Q: The target is a PAS domain-containing protein from an unclassified Methylobacterium.

Target sequence: MTALELLRAVAHNAPVGVVVTDATIDLPGPTILYVNAAFGRLVGRDPGSLIGLSPRFMQGKETRRAQLDSFRRAMTAGVRFHGYLTNYRADGTRYRAEIDCRPLRSADGRIENFVSFEREVVRRVGR

Starting minibinder sequence: MSEEAREKLKKIVEWYAILYDVHNRGGRERRRRRRRRYDSEEDILEFLEEFKNDPEASEHLSNMAKTLKEQGFDLKEVLKELNK

Modelled complex:
């Protein structure tokens, strides 16, 4: 049982969205290899239809460039990213995503995948 | 228990801890949990004790255990060995 098989078993029925990609960072990647049902609900698409796409498809006009750059820098450096992005569902509506993304390394230390844990959050109105 | 089973258990607990932290969005508690290492059996058992009184977490753990067993990893048996 591989590390990826273990992760899929843990993620399958989780209420948190999980996305696994290859290790490609540059365009047109990264490429989605696995998503769970919770992520499919966030996007409004069947999980199977997301395989082979890049998560970049969820970006739009309100997605902040600074957060995307921070995310890219973390993945390039091979470290955890925790932050917030404005994402877009398949129907074009937007939501605020909390993203916690980590590299998954092979035994020789090479990054084989990125694993992202994602949920929709409501922006708190602190007045 | 075997070294292979221990490594698998450690990975399962690490992933589940991340999922639990993200799901609950705990702020103060979240930071403390992220500093934990699940290198010892005591740390693993301590973490799993947190789920006893959370019905949603217990249900997720049960479903996860069923999926793992179908794929050849008997999580319940491994935990039973841990408690010996």
């Amino acid at each position: 049982m591989t590390a990826l098989e273990l992760l899929r078993a843990v993620a399958h029925n989780a209420p948190v969205g999980v996305v696994v990609t290859d290790a490609t960072i540059d365009l047109p990647g990264p490429t989605i290899l696995y998503v769970n049902a919770a992520f499919g609900r966030l996007v409004g698409r069947d999980p199977g239809s997301l395989i082979g796409l890049s998560p970049r498809f969820m970006q739009g006009k309100e997605t902040r460039r600074a957060q995307l750059d921070s995310f890219r820098r973390a993945m390039t450096a091979g470290v955890r990213f925790h932050g917030y992005l404005t994402n877009y569902r398949a129907d074009g509506t937007r939501y605020r995503a909390e993203i916690d993304c980590r590299p998954l390394r092979s035994a020789d230390g090479r990054i084989e995948n990125f694993v992202s844990f994602e949920r929709e959050v409501v922006r708190r109105v602190g007045r | 228990m075997s070294e292979e089973a221990r490594e698998k258990l450690k990975k399962i607990v690490e992933w589940y801890a991340i999922l639990y932290d993200v799901h609950n969005r705990g702020g103060r508690e979240r930071r403390r949990r992220r500093r934990r290492r699940y290198d010892s059996e005591e740390d693993i058992l301590e973490f799993l004790e947190e789920f006893k009184n959370d019905p949603e977490a217990s249900e997720h753990l049960s479903n996860m255990a069923k999926t793992l067993k179908e794929q050849g990893f008997d999580l319940k048996e491994v935990l039973k060995e841990l408690n010996k």

A: All structures and effects on binding here are computed predictions, untested by experiment.

Q: The first design changes binder lysine 8 to tryptophan in helix 1 and methionine 64 to phenylalanine in helix 3. Lys8 rests against target Leu6, and Met64 against target Val10. Would it bind less well than the starting design?

A: Yes, far less well, by prediction. It has no reliable pose from which to read new contacts. The rings may be too bulky, but neither can be blamed alone. The starting design remains the running best.

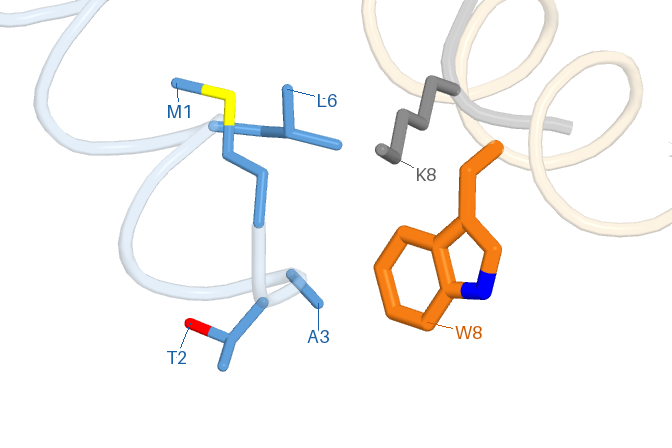
Lysine 8 to tryptophan is overlaid on the earlier pose near target Met1 and Leu6, with the old side chain gray, the new one orange and target residues blue. Only one of the repeated predictions is pictured each time, with dashes for its possible hydrogen bonds; some don't hold up in repeat predictions, and the text doesn't count them.

Q: Binder Lys8 touches target Leu6, while Ile12, a turn along helix 1, touches target Leu6 and Val10. What does changing lysine 8 to aspartate and isoleucine 12 to phenylalanine do to the interaction?

A: It greatly loosens the predicted interaction, leaving the binder's placement uncertain. A short acidic group or a rigid ring may suit this aliphatic patch poorly.

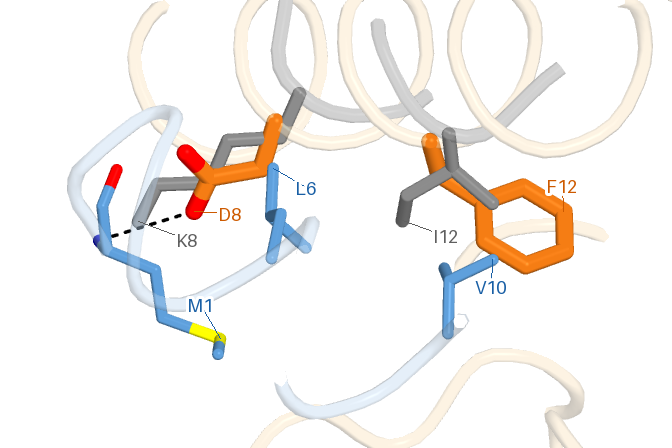
Isoleucine 12 to phenylalanine and lysine 8 to aspartate appear with target Met1, Leu6 and Val10.

Q: Take lysine 8 to glutamate with arginine 25 to methionine. In helix 1, binder Lys8 meets target Leu6, and binder Arg25 lies against target Arg119 despite their like charges. I need a binder at least as good as the running best. Does this clear that bar?

A: No, it is predicted to fall far short, with no dependable pose. Any relief of charge repulsion appears insufficient. Every design replacing Lys8 fares much worse, which hints that it matters, though each carries a second substitution.

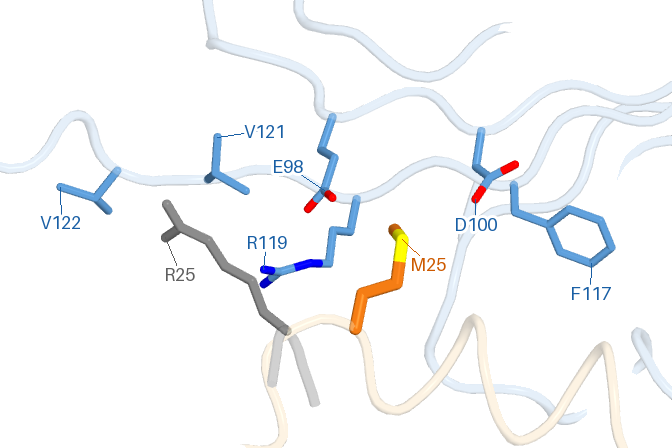
Arginine 25 to methionine is overlaid on the earlier pose near target Glu98, Asp100 and Arg119.

Q: Binder Val22, in helix 1, contacts target Val16 and Arg119, with a backbone hydrogen bond to the latter. Can valine 22 to threonine be regarded as beneficial?

A: No, it is predicted to be detrimental, and its contacts are unresolved. Threonine has nearly valine's shape but trades a methyl for a hydroxyl, so the site probably prefers a nonpolar group.

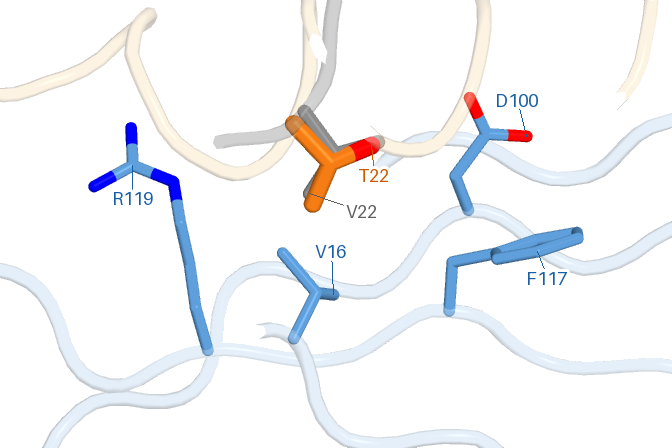
Valine 22 to threonine is shown with target Val16, Phe117 and Arg119.

Q: Binder Trp15 spreads over target Leu7, Val10, Leu104, Val115 and Phe117, and binder Arg25 adjoins target Arg119. Say we change tryptophan 15 to leucine and arginine 25 to proline, both in helix 1. Gain, loss, or no real change?

A: A predicted loss, without a clear binding arrangement. Leucine offers less hydrophobic surface, and proline can disrupt a helix, so either could contribute.

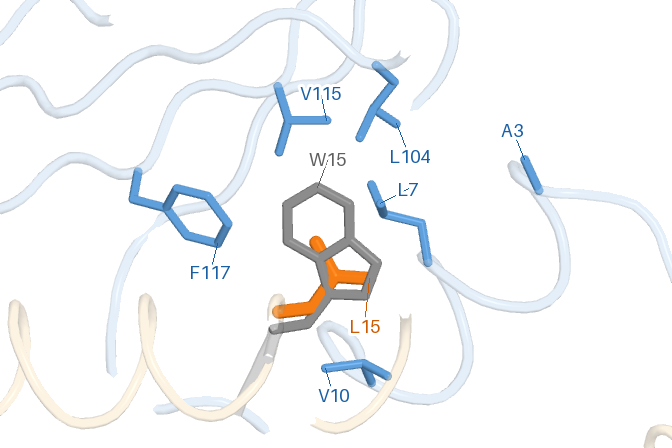
Tryptophan 15 to leucine is shown among target Leu7, Val10, Leu104, Val115 and Phe117.

Q: Binder Glu56, in helix 3, only grazes target Pro15. Would glutamate 56 to serine bind less well than the running best?

A: Yes, it is expected to bind less well. No trustworthy pose emerges, and so faint an original contact does not explain the loss.

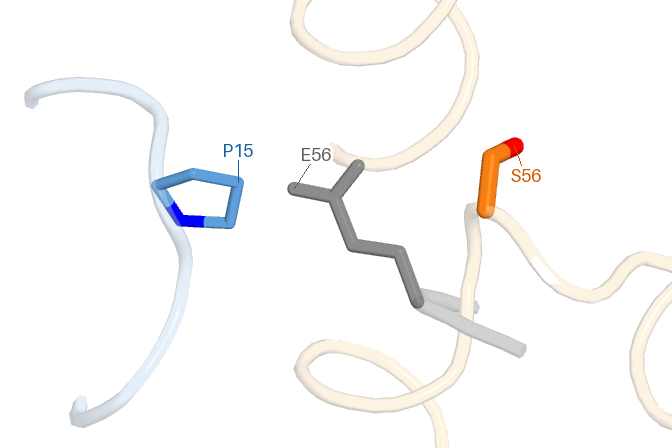
Glutamate 56 to serine is overlaid on the earlier pose beside target Pro15.

Q: Binder Val22 sits against target Val16 and Arg119, and binder Met64 against target Val10. What do valine 22 to glutamine and methionine 64 to valine do to the interaction?

A: They loosen it sharply in the prediction, and the new contacts cannot be assigned. Glutamine, like threonine, adds polarity at position 22, while valine may lack methionine's reach. Their effects cannot be separated.

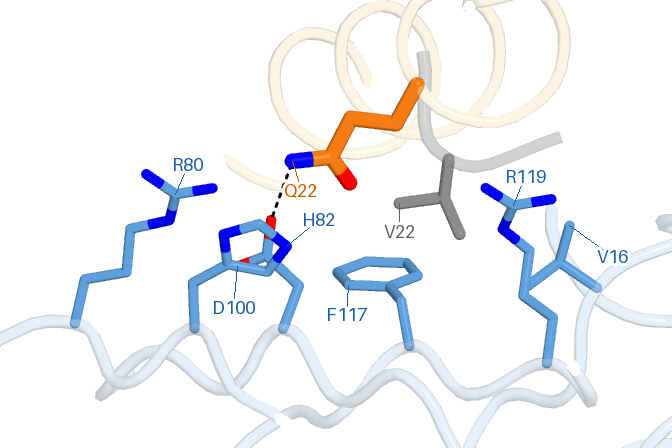
Valine 22 to glutamine appears with target Val16, Phe117 and Arg119.

Q: Binder Leu19, in helix 1, nestles among target Val10, Ala14, Val16 and Phe117, while binder Glu56 brushes target Pro15. Is a design with leucine 19 to phenylalanine and glutamate 56 to arginine at least as good as the running best?

A: No, its computed binding falls far short, and its position is uncertain. Phenylalanine may crowd the hydrophobic site, but replacing Glu56 is already unfavorable with serine, so the ring need not be responsible.

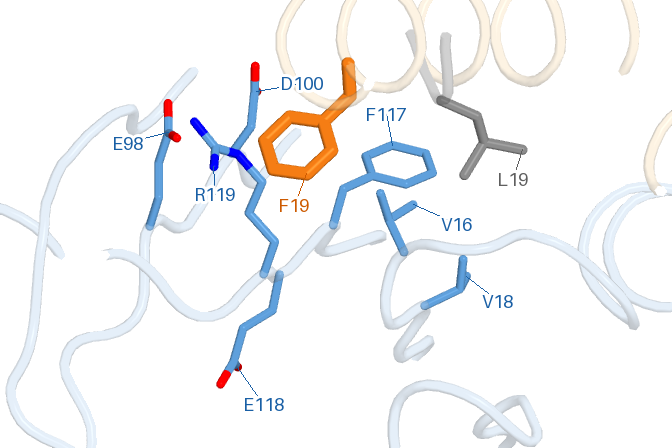
Leucine 19 to phenylalanine is shown near target Val16, Val18 and Phe117.

Q: Binder Ile18, in helix 1, leans on target Arg102 and Phe117. Is isoleucine 18 to methionine beneficial for engaging the target?

A: No, it is modeled as detrimental, with no settled pose. Both residues are hydrophobic, so isoleucine's branched, less flexible shape may matter. The running best is still the starting design.

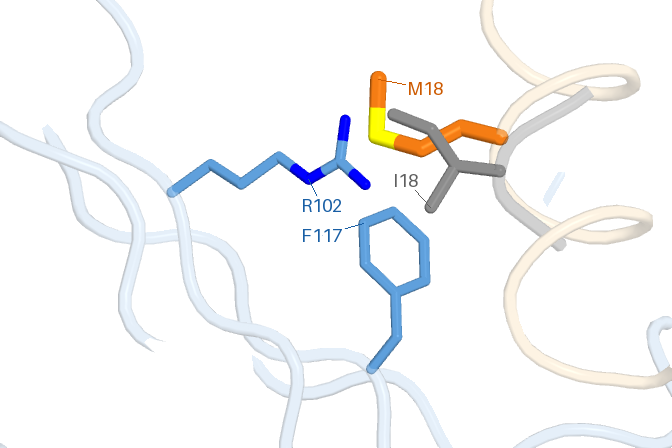
Isoleucine 18 to methionine appears beside target Arg102 and Phe117.

Q: Suppose we combine leucine 48 to phenylalanine in helix 2 with asparagine 63 to lysine in helix 3. Binder Leu48 has no consistent target contact, and binder Asn63 touches target Asn13. Gain, loss, or no real change?

A: A predicted gain, and both substitutions enter the running best. Phe48 likewise lacks a lasting contact, and Lys63 still meets target Asn13. Elsewhere, binder Arg25 gains a hydrogen bond to target His82, and target Met1 touches binder Lys8 instead of Leu68. The longer lysine or altered packing within the binder may adjust the fit, but neither substitution is isolated.

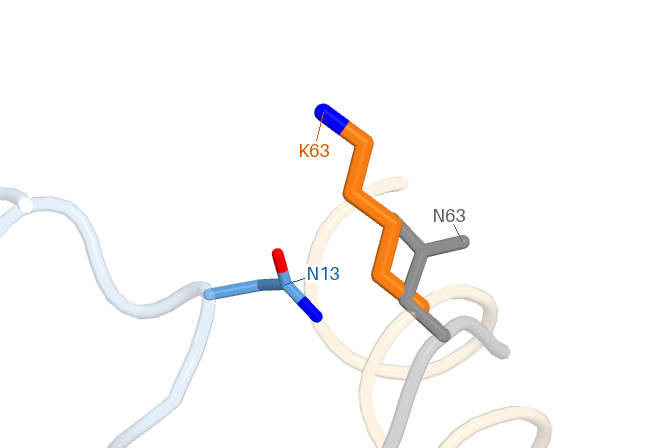
Asparagine 63 to lysine is shown beside target Asn13.

Q: Binder Leu19 contacts target Val10, Ala14, Val16 and Phe117. Would leucine 19 to isoleucine bind less well than this new running best?

A: No, it is predicted to bind better, and it is carried forward. Ile19 keeps target Ala14, Val16 and Phe117 and trades Val10 for Pro15. Binder Tyr20 also reaches target Pro15, and binder His60 reaches target Asn13. Binder Trp15 exchanges target Leu104 for Leu6, while binder Lys8 leaves target Met1. Branching nearer the backbone, without phenylalanine's extra bulk, probably seats the helix better against this target loop.

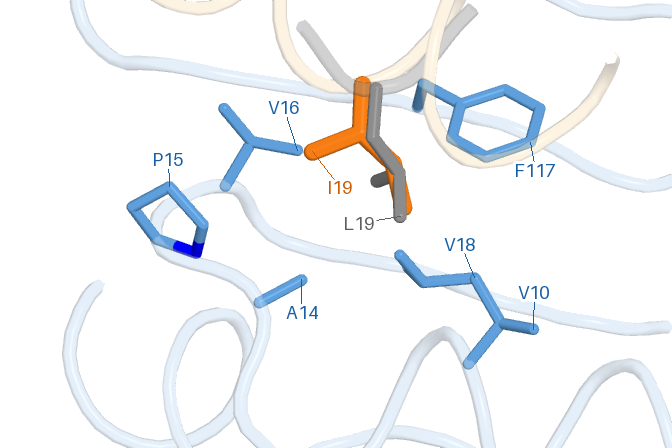
Leucine 19 to isoleucine appears among target Val10, Ala14, Pro15, Val16 and Phe117.

Q: Phe73, in a binder loop, makes only glancing contact with target Met1. What does phenylalanine 73 to valine do to the interaction?

A: It greatly loosens the modeled interaction, so Phe73 stays. Val73 actually sits more fully against target Met1, so the contacts do not explain the result. The ring might support the binder's own fold.

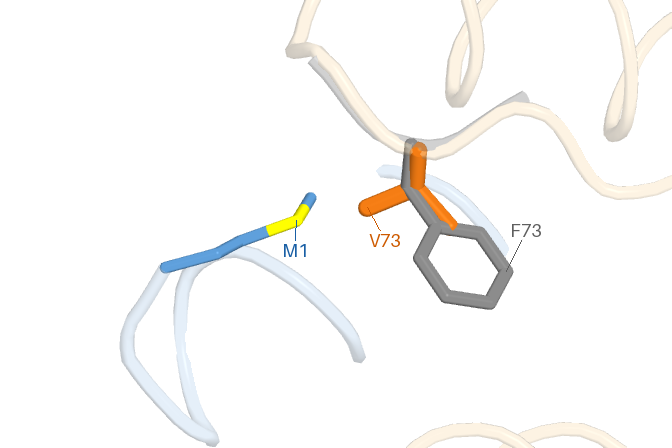
Phenylalanine 73 to valine is shown beside target Met1.

Q: Binder Lys11, in helix 1, lies along target Leu6. If I need to at least equal the running best, does lysine 11 to phenylalanine clear the bar?

A: Yes, it about matches it in predicted binding, though it is not carried forward. Phe11 touches target Ala3, Leu6, Leu7 and Leu104. Binder Trp15 moves from target Leu6 and Val10 to Val115 and Phe117, binder Val22 gains target Phe117, and binder Ile19 loses target Pro15. The gains and losses plausibly cancel.

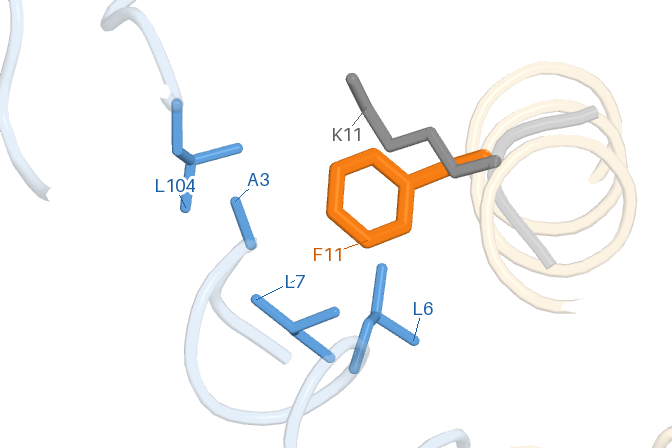
Lysine 11 to phenylalanine appears with target Ala3, Leu6, Leu7 and Leu104.

Q: Binder Lys63 rests against target Asn13. Can lysine 63 to alanine be regarded as beneficial?

A: No, it is predicted to be strongly detrimental, so Lys63 stays. Ala63 still touches target Asn13, but the binder shifts. Its Tyr20 and His23 lose target Pro15, and its Trp15 loses target Leu6. In return, binder Trp15 and Val22 reach target Phe117, and binder Tyr16 hydrogen bonds to the backbone of target Val10. A long side chain at position 63 may help hold the binder's orientation.

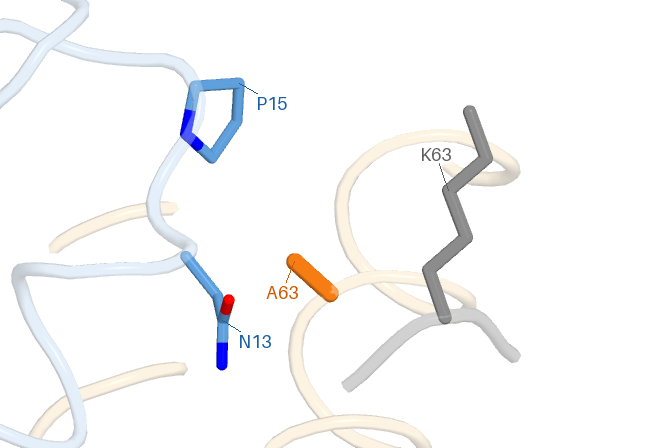
Lysine 63 to alanine is shown near target Asn13 and Pro15, with the old binder overlaid on the new pose.

Q: Binder Tyr16, in helix 1, skims target Val10, and binder Thr67, in helix 3, touches target Ala9. Say we introduce tyrosine 16 to leucine and threonine 67 to glutamine. Gain, loss, or no real change?

A: A computed gain, making this the running best. Leu16 settles against target Val10, while Gln67 keeps target Ala9, adds His12 and hydrogen bonds to Asn13. Leucine may fit the nonpolar surface better, and glutamine's longer reach may suit the polar edge, but the credit cannot be divided.

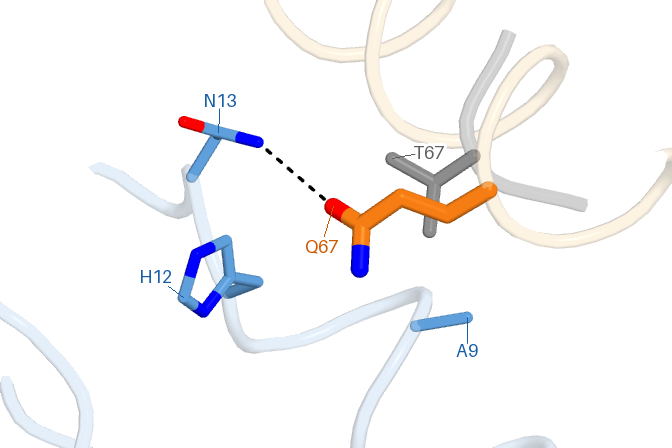
Threonine 67 to glutamine appears with target Ala9, His12 and Asn13.

Q: Binder Lys11 touches target Leu6, and Glu29, in a binder loop, has no persistent target contact. Would lysine 11 to phenylalanine with glutamate 29 to alanine bind less well than the running best?

A: No, it is expected to bind about as well, and neither substitution is kept. Phe11 again meets target Ala3, Leu6, Leu7 and Leu104, while Ala29 finds no regular partner. Binder Trp15 again trades target Leu6 and Val10 for Val115 and Phe117, and binder Ile19 trades target Pro15 for Val10. The ring seems to redistribute packing without improving it.

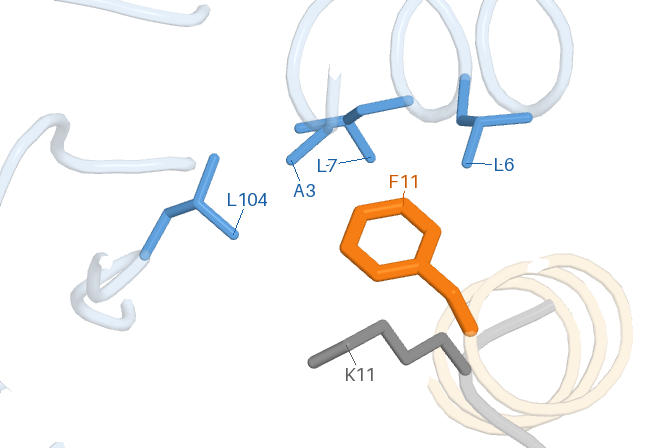
Lysine 11 to phenylalanine is shown among target Ala3, Leu6, Leu7 and Leu104.

Q: Which design is best overall?

A: The one combining tyrosine 16 to leucine, leucine 19 to isoleucine, leucine 48 to phenylalanine, asparagine 63 to lysine and threonine 67 to glutamine. It is predicted to bind far better than the start, with a confidently modeled interface.

Its sequence: MSEEAREKLKKIVEWLAIIYDVHNRGGRERRRRRRRRYDSEEDILEFFEEFKNDPEASEHLSKMAKQLKEQGFDLKEVLKELNK

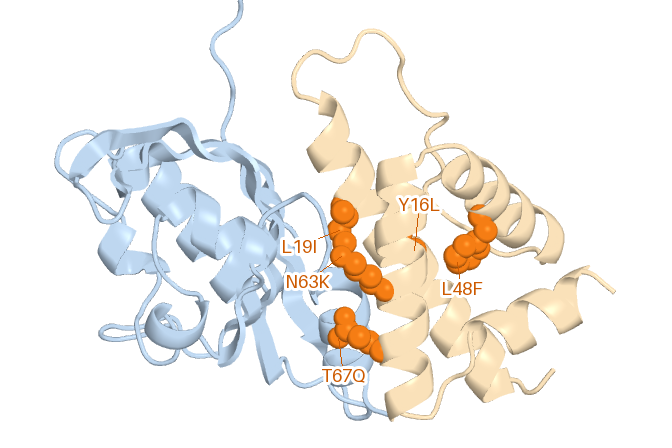
The final complex shows the target in pale blue and the binder in pale orange, with side chains that differ from the start as orange spheres.

Q: What does this target want from a binder?

A: The predictions favor a closely fitted hydrophobic face on helix 1. Binder Ile12, Trp15 and Leu16 cover the target helix around Leu6, Leu7 and Val10. The branched binder residues Ile18, Ile19 and Val22 cover the surface around target Val16 and Phe117, with binder Tyr20 and His23 against target Pro15.

At the edges, they favor long polar side chains: binder Lys63 and Gln67 at target Asn13, and binder Arg25, which in the final model hydrogen bonds to target His82 and forms a salt bridge with target Glu98, despite the like charge of target Arg80 nearby. Helix 3 also holds target Val10, through Met64 packing and a hydrogen bond from His60 to that residue's backbone.

On the binder, the predictions disfavor polarity at position 22, methionine at 18, and shrinking Glu56, Lys63 or Phe73. Replacing Lys8, Ile12, Trp15, Arg25 or Met64, or enlarging residue 19, also looks risky, though that evidence comes only from paired substitutions. A ring at position 11 brings no predicted gain, so a well-matched shape appears to count for more than added hydrophobic bulk.